A lysine in a surface loop stood out at this site on the ubiquitin receptor RAD23c-like protein of olive (Olea europaea subsp. europaea), because both chains of the starting antibody Fv met around its side chain.

The target sequence was: MKIFVKTLKGTHFEIEVKPEDKVVDVKKAIETSQGSDVYPAAQQMLMHQDKVLKDGTRLGENNVAENSFVVVMLKTVKVVCC

The starting VH and VL sequences were: VH: EVQLQESGPGLVKPSQSLSLTCTVTGYSITSGGNWNWLRQLPGNKLEWMGYIDSDGDILYNPSLKRRISITRDTSKNQFFLQLNSVTTEDTATYYCARERKRGDVYIDYWGQGTSVTVSS VL: DIQMTQTTSSLSASLGDRVTISCRASQDIFLALNWYQQKPDGTVKLLIYYAKSLYSGVPSRFSGSGSGTDYSLTISNLDQDDIATYFCQQDLEDPLTFGGGTKLEIK

A model of the two together, with the target as the first chain:
């Protein structure tokens, strides 16, 4: 199935996925498609319907379907003091 | 209605393997969710160990990855923990738990916990 | 890994009190925070999920708040059944990690 991945910069792209795909593997597919210097999989956060998608869940379990919109962003890097 | 119950030996010698069983009633372990093992170490330190999901896929905590094995027997509605090469630092209360992963994600049902002491 | 910190390890209170238990994450967790109650006998129950949502069957005197890295559990009108250890847990990414717990005692 085709889904739309939106960025916070106002751009978007399409990817081909299956409802049984895990979110972690979708992040890897985004990294491969967009480049590890742009969207490294380990730093991605995906959202659907205002909820963060957990790596171990499947797209269908999160109600992601054909032509759904998924937002991608990079996790903020924080320096942990102490 | 979902109930989980841990079982297994309460005493294990160092360098041996720790083996625990979680028996699940009121819900099929193949119908959904992540079926987790956790432990509570001295000082209230809760540690997630890993899970086997409803499709049989596994994820381990990297801190334990070389020593841990999680398996299941779907005909008995059970899942299992094996922790190899234990030391006294593996002395803990061990819990099995169901994590819901459809829609909202959280651990909603816990077993009662079973105390395991690693001592010679 | 995301570190969860509960700086208060124990807290004494009286019946009827309002208590607040704090939890801090090492990075923004976008409300992906759960609260658990562990009774003295070791039994664990979910109280709050997604920072503020009350789990089914939990009394409404429990409430969650916070955002970003700072979260709190509030227990209003403290009851005898609330004597327990309370843990926060981040649910943003694996491995799941827990705070060190806050033990609530009477006096």
């Amino acid at each position: 199935m085709k889904i739309f991945v939106k960025t916070l910069k106002g751009t978007h792209f399409e990817i081909e996925v299956k409802p049984e795909d895990k979110v972690v593997d979708v992040k890897k597919a985004i990294e491969t498609s967009q480049g590890s210097d742009v969207y490294p999989a380990a730093q991605q956060m995906l959202m659907h319907q205002d909820k963060v998608l957990k790596d171990g869940t499947r797209l269908g379990e999160n109600n992601v379907a054909e032509n759904s919109f998924v937002v991608v962003m990079l996790k903020t890097v924080k320096v942990v003091c102490c | 209605e979902v109930q989980l119950q841990e079982s297994g030996p309460g005493l294990v010698k160092p360098s041996q393997s720790l083996s625990l069983t979680c028996t699940v009633t009121g819900y099929s372990i193949t119908s959904g969710g992540n079926w987790n093992w956790l432990r509570q170490l001295p000082g209230n330190k809760l540690e997630w160990m890993g899970y086997i999901d409803s499709d049989g896929d596994i994820l381990y905590n990297p801190s334990l990855k070389r020593r841990i094995s999680i398996t299941r027997d779907t005909s008995k509605n059970q899942f299992f923990l094996q922790l190899n090469s234990v030391t006294t630092e593996d002395t803990a209360t061990y819990y099995c738990a169901r994590e819901r992963k459809r829609g909202d994600v959280y651990i909603d049902y816990w077993g009662q916990g079973t105390s395991v002491t690693v001592s010679s | 890994d995301i570190q969860m910190t509960q700086t208060t390890s124990s807290l004494s209170a009286s019946l009827g009190d309002r208590v607040t238990i704090s939890c801090r994450a090492s990075q923004d967790i976008f409300l992906a925070l759960n609260w658990y109650q562990q009774k003295p006998d070791g039994t664990v129950k979910l109280l709050i999920y997604y920072a503020k949502s009350l789990y089914s069957g939990v009394p409404s005197r429990f409430s969650g708040s916070g955002s970003g890295t700072d979260y709190s559990l509030t227990i209003s009108n403290l009851d005898q059944d609330d004597i327990a250890t309370y843990f926060c847990q981040q649910d943003l990414e694996d491995p799941l990690t827990f705070g060190g717990g806050t033990k609530l005692e009477i006096k």

All structures and binding changes were computed, and none was checked by measurement. Numbering runs sequentially along each chain; binder residues carry VH or VL, and unmarked residues belong to the target.

That lysine, Lys54, formed salt bridges with VH Glu99 and VL Asp91. Other acidic binder residues paired with Lys22, Lys51, Arg58 and Lys75, while VL made nonpolar contacts with Met45 and Val52. Each mutant was built on the reference, the best design so far, beginning with this Fv.

## Mutant 1: VL L92F

The predicted binding of VL L92F was weaker than that of the reference. VL Leu92 in CDR-L3 had rested against Val52, and with phenylalanine the complex could not be modelled reliably. A rigid ring may have fitted this spot less well than a branched aliphatic side chain.

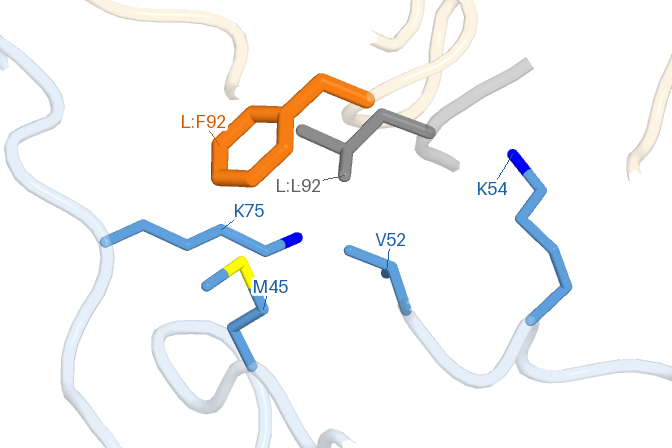
VL L92F is shown near Met45, Val52, Lys54 and Lys75, with the old side chain gray, the new one orange and target residues blue. The close-ups each come from a single predicted structure, whose polar contacts are dashed; the text goes by what most predictions agree on, which may be fewer bonds.

## Mutant 2: VL D91T

VL D91T was expected to bind more weakly than the reference. VL Asp91 in CDR-L3 had held Lys54 through a salt bridge and a backbone hydrogen bond. The mutant's placement was uncertain, but threonine carries no charge, so loss of the ion pair was a likely cause.

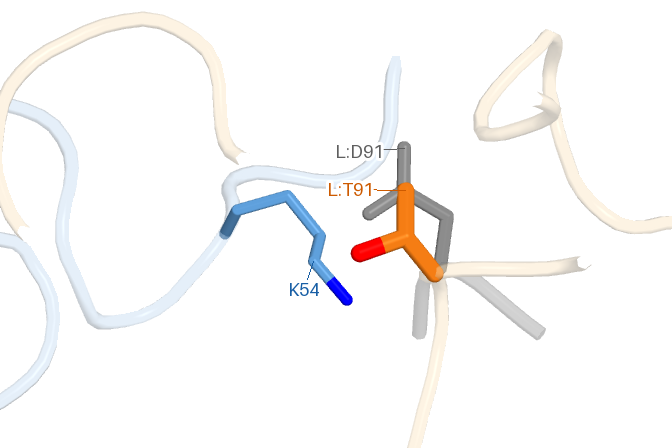
VL D91T is shown beside Lys54.

## Mutant 3: VH R100N

Given VH R100N, the mutant was predicted to surpass the reference, and it became the new one. Neither arginine nor asparagine at this CDR-H3 position kept a contact with the target, so the contacts did not explain the gain.

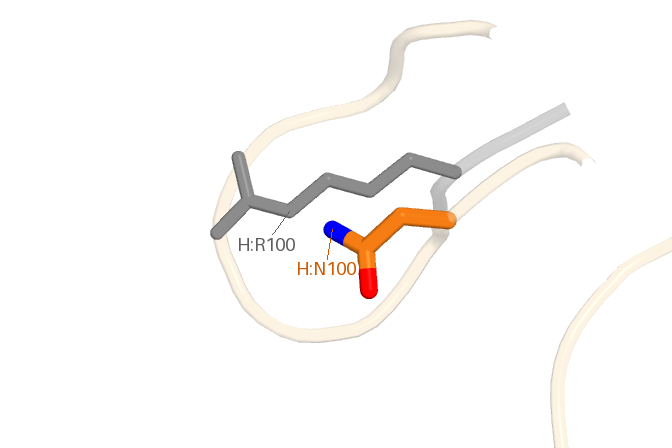
VH R100N is shown with no target residue near enough to draw.

## Mutant 4: VL L92N

For VL L92N, computed binding was weaker than the reference's. A polar amide replaced the leucine that had covered Val52, and no dependable binding mode emerged. Together with mutant 1, this suggested that both the shape and the nonpolar character of leucine mattered.

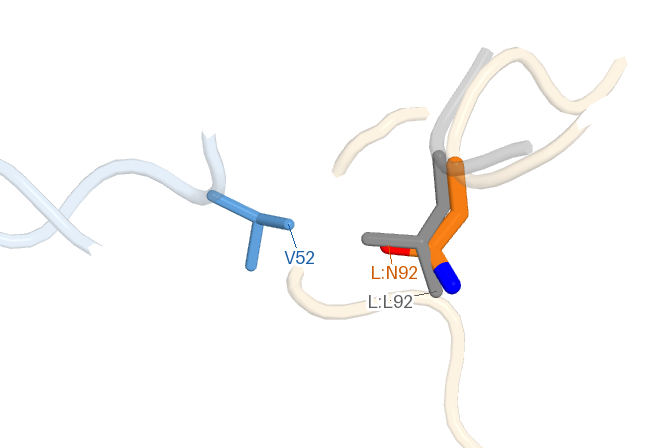
VL L92N is shown beside Val52.

## Mutant 5: VH N34F + L59V + K101T and VL A32N

This combination was expected to bind more tightly than the reference, and all four substitutions were carried forward. In CDR-H1, VH Asn34 had made no lasting contact, whereas VH Phe34 lay against Lys54, Gly56 and Thr57. Glycine leaves the backbone exposed, which can give a flat ring a surface to rest on.

In CDR-H3, VH Lys101 had paired with Glu61 but sat near the like charge of Arg58. VH Thr101 kept the packing on Thr57 and hydrogen-bonded to Glu61, presumably without that repulsion. VL Asn32 only brushed Val52, and VH position 59 made no steady contact before or after. The gain could not be assigned to any one change.

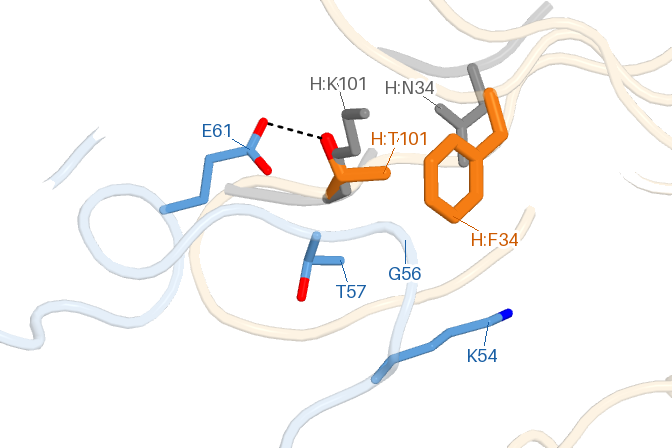
VH K101T + N34F is shown with Lys54, Gly56, Thr57 and Glu61.

## Mutant 6: VH R102K + V105T

With VH R102K + V105T, the mutant was predicted to outperform the reference and replaced it. In CDR-H3, VH Val105 had packed against Lys54, and the similarly shaped threonine offered it a hydrogen bond. VH Lys102 grazed Glu61, as the arginine had. The new bond was the likelier explanation, although the substitutions were not tested separately.

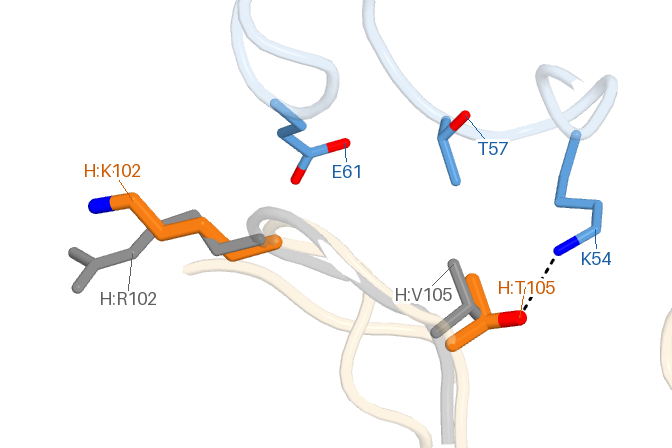
VH V105T + R102K is shown with Lys54, Thr57 and Glu61.

## Mutant 7: VL F30Y

The modelled binding of VL F30Y was far weaker than that of the reference. VL Phe30 in CDR-L1 had packed against Met45, on a target strand. Tyrosine found no stable contact, the binder shifted, and VL Glu93 lost its salt bridge to Lys75. The added hydroxyl was probably hard to accommodate in this nonpolar contact.

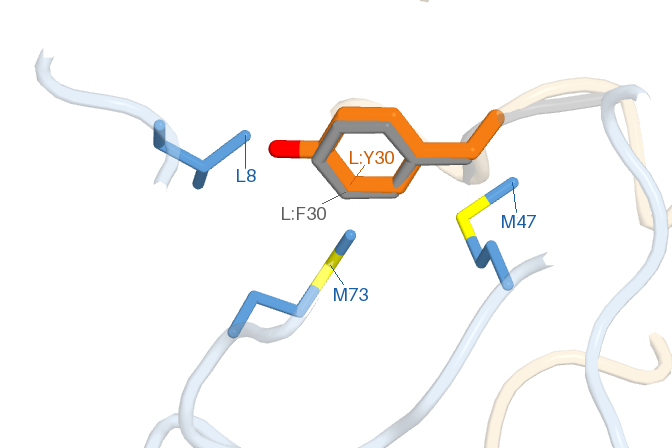
VL F30Y is shown with Leu8, Met47 and Met73, the old binder overlaid on the new pose.

## Mutant 8: VH F34Y + T101G

VH F34Y + T101G was expected to bind far more weakly than the reference. VH Phe34 had covered Gly56 and Thr57, and VH Thr101 had hydrogen-bonded to Glu61. Tyrosine added a hydroxyl to the ring, while glycine removed a hydrogen-bonding side chain. Either might have hurt, and no trustworthy structure was available to distinguish them.

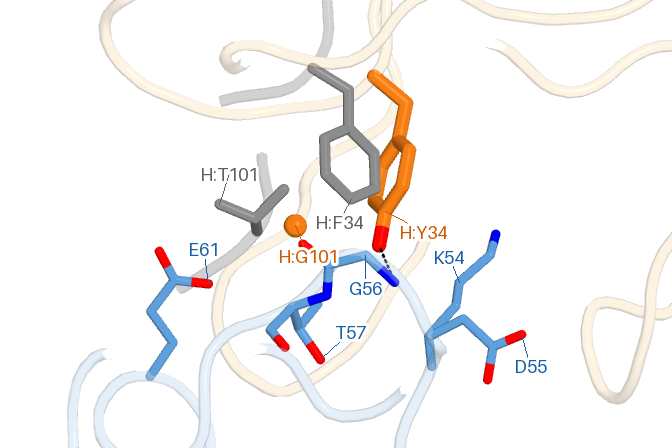
VH F34Y + T101G is shown with Lys54, Asp55, Gly56, Thr57 and Glu61.

## Mutant 9: VH F34T + K102R

Given VH F34T + K102R, predicted binding fell far short of the reference, and the binder could not be placed with confidence. VH position 102 had been marginal to the interface as either lysine or arginine. Suspicion therefore fell on threonine, which was probably too small to cover Gly56 and Thr57.

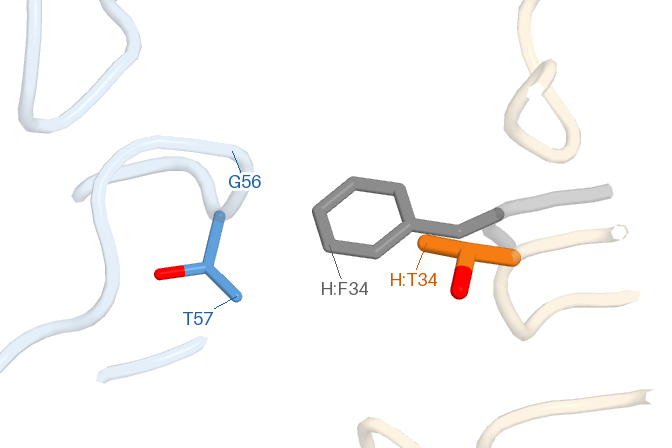
VH F34T is shown with Gly56 and Thr57.

## Mutant 10: VH F34L + Y51L

For VH F34L + Y51L, computed binding was far below the reference's. Both substitutions removed rings near Gly56, where VH Phe34 had packed and VH Tyr51 of CDR-H2 had made a glancing contact. The resulting complex was poorly defined, perhaps because leucine could not supply the same flat surface.

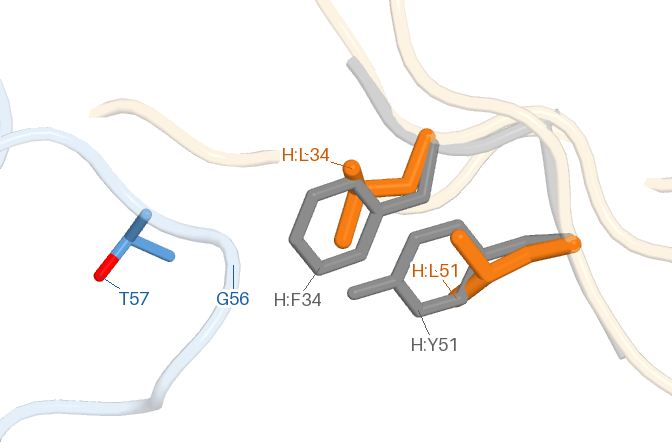
VH F34L + Y51L is overlaid on the earlier design's pose, beside Gly56 and Thr57.

## Mutant 11: VH F34L + S54N + T105D and VL N32S

This mutant was expected to bind much more weakly than the reference. VH Thr105 and VL Asn32 had both hydrogen-bonded to Lys54 in the reference. VH Asp105 merely packed against it, forming no salt bridge despite its charge, and VL Ser32 only brushed Val52.

VH Leu34 scarcely reached Gly56, and VH position 54 remained out of steady contact. A new hydrogen bond from VL Tyr50 to the backbone of Asp50 apparently did not offset the losses.

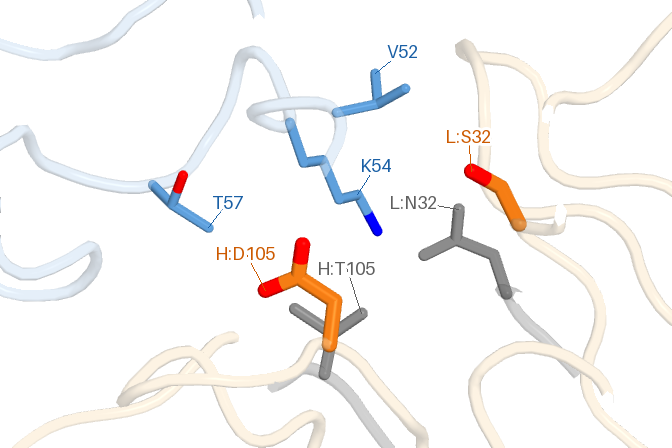
VH T105D and VL N32S are shown with Val52, Lys54 and Thr57.

## Mutant 12: VH Y51W + D53Y + D57L and VL Y50L

With these substitutions, the mutant was predicted to trail the reference by a wide margin. VH Asp53 and VH Asp57 in CDR-H2 had both paired with Lys22 in the reference, and their replacements were uncharged. VL Tyr50 lost the ring that had lain against Lys51, while VH Trp51 added bulk where tyrosine had grazed Gly56. Lost charge pairing was a plausible cause, but no reliable complex was obtained.

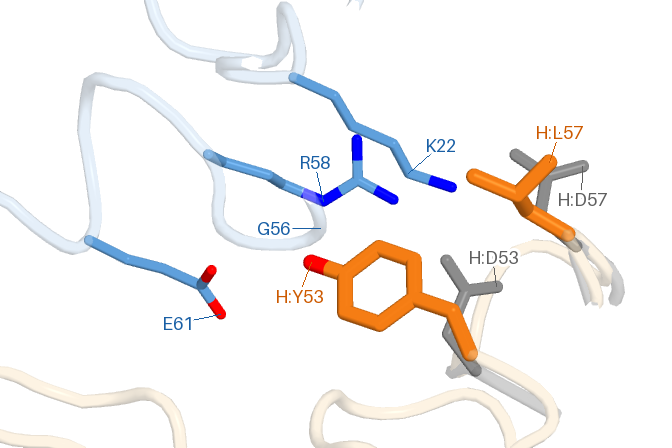
VH D53Y + D57L is overlaid on the earlier design's pose, with Lys22, Gly56, Arg58 and Glu61.

## Mutant 13: VH F34L

The predicted binding of VH F34L alone was far weaker than that of the reference. Packing across Gly56 and Thr57 dwindled to a light touch on Gly56, suggesting that hydrophobicity was not enough without the broad ring. This substitution could by itself have accounted for the losses in mutants 10 and 11.

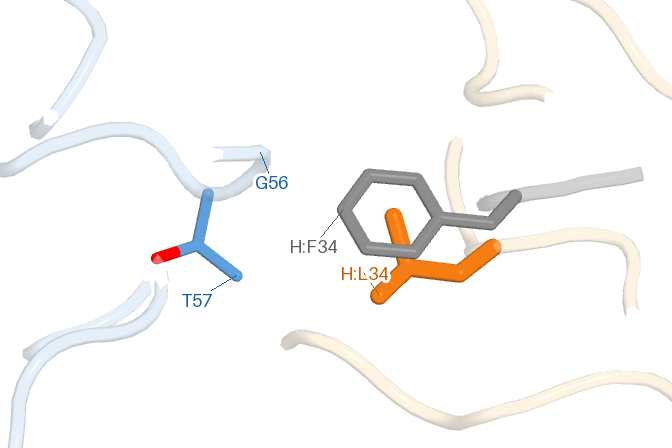
VH F34L is shown with Gly56 and Thr57.

## Mutant 14: VL L31K

VL L31K was expected to bind more tightly than the reference and was kept. Neither leucine nor lysine at this CDR-L1 position engaged the target consistently, so the contacts left the improvement unexplained.

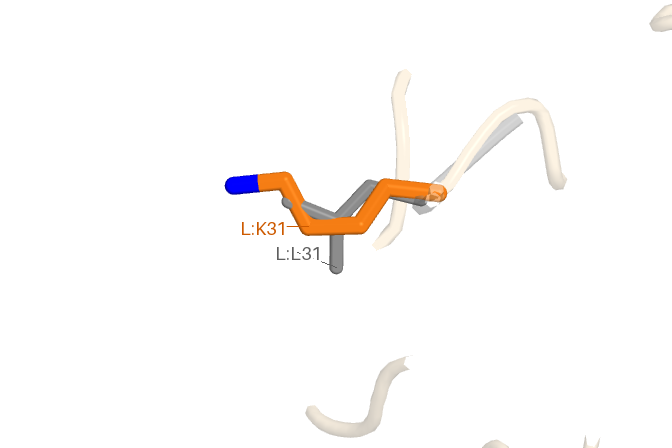
VL L31K is shown with no target residue close enough to appear.

## Mutant 15: VH D53Q + D57Q + D104V and VL N32Y

Given these substitutions, modelled binding fell far short of the reference. The glutamines removed the charges facing Lys22, and valine removed the CDR-H3 partner of Lys51. A bulky tyrosine replaced VL Asn32, which had packed against Lys54 and hydrogen-bonded to it. The binding mode was unresolved, but losing acids opposite such a basic surface probably contributed.

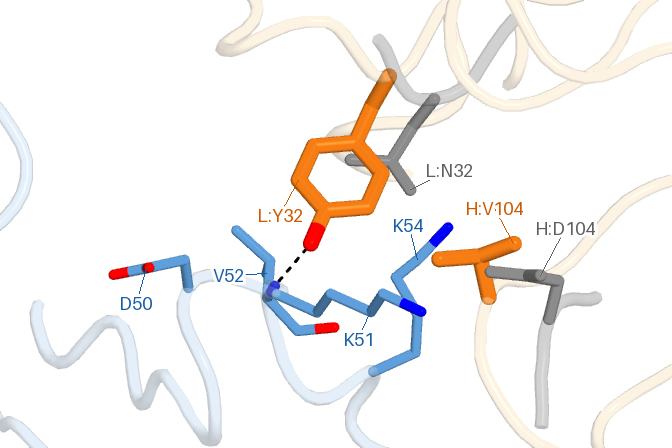
VL N32Y and VH D104V are shown with Asp50, Lys51, Val52 and Lys54.

## Mutant 16: VH G103M + D104F and VL Y50D + L92Y

For this combination, computed binding was much weaker than the reference's, with no convincing placement on the target. VH Gly103 had made a backbone-to-backbone hydrogen bond with Glu61, VH Asp104 and VL Tyr50 had held Lys51, and VL Leu92 had covered Val52. Added bulk or the loss of the Lys51 contacts could have been responsible.

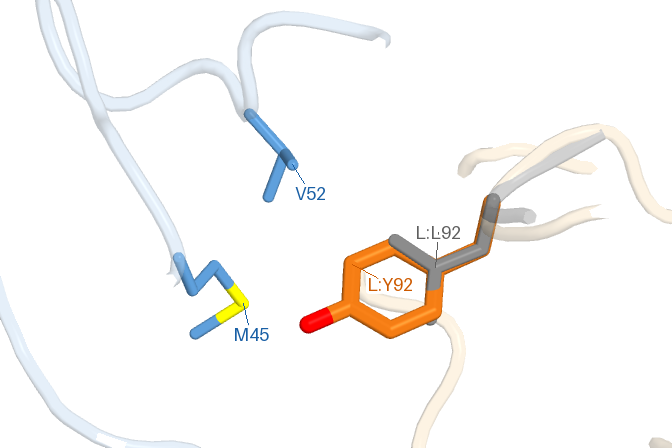
VL L92Y is overlaid on the earlier design's pose, beside Met45 and Val52.

## What the target favored

The best design was mutant 14, predicted to bind far better than the start and modelled with a confident interface. It carried VH N34F + L59V + R100N + K101T + R102K + V105T and VL L31K + A32N.

Its sequences were: VH: EVQLQESGPGLVKPSQSLSLTCTVTGYSITSGGFWNWLRQLPGNKLEWMGYIDSDGDIVYNPSLKRRISITRDTSKNQFFLQLNSVTTEDTATYYCARENTKGDTYIDYWGQGTSVTVSS VL: DIQMTQTTSSLSASLGDRVTISCRASQDIFKNLNWYQQKPDGTVKLLIYYAKSLYSGVPSRFSGSGSGTDYSLTISNLDQDDIATYFCQQDLEDPLTFGGGTKLEIK

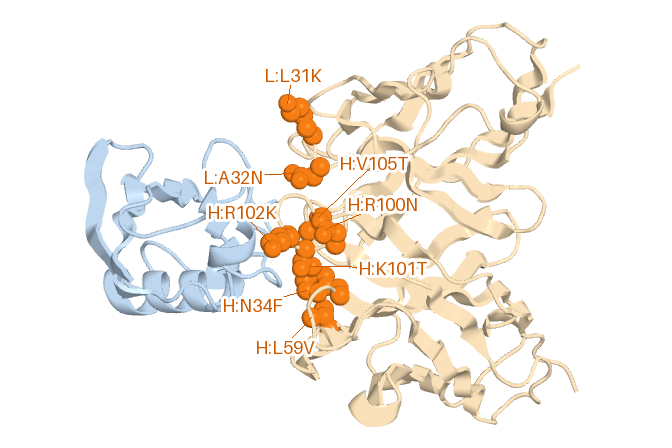
The final complex is shown with the target pale blue, the binder pale orange and the side chains that differ from the start as orange spheres.

The predictions favored surrounding Lys54 with an acid, VL Asp91, and small neutral hydrogen-bonding partners, VL Asn32 and VH Thr105. The other basic residues were also met by acids: VH Asp53 and VH Asp57 at Lys22, VH Asp55 at Arg58, VH Asp104 at Lys51, and VL Glu93 at Lys75. Glu61 was held by VH Thr101 and the backbone of VH Gly103, and VL Tyr50 packed against Lys51. Of all these binder residues, only VL Asp91 was tested alone.

The nonpolar preferences were narrow: VH Phe34 over Gly56 and Thr57, VL Phe30 against Met45 and Val52, and VL Leu92 on Val52. The predictions argued against shrinking VH Phe34, adding a hydroxyl to VL Phe30, making VL Leu92 aromatic or polar, and neutralizing the acids that faced the target's lysines.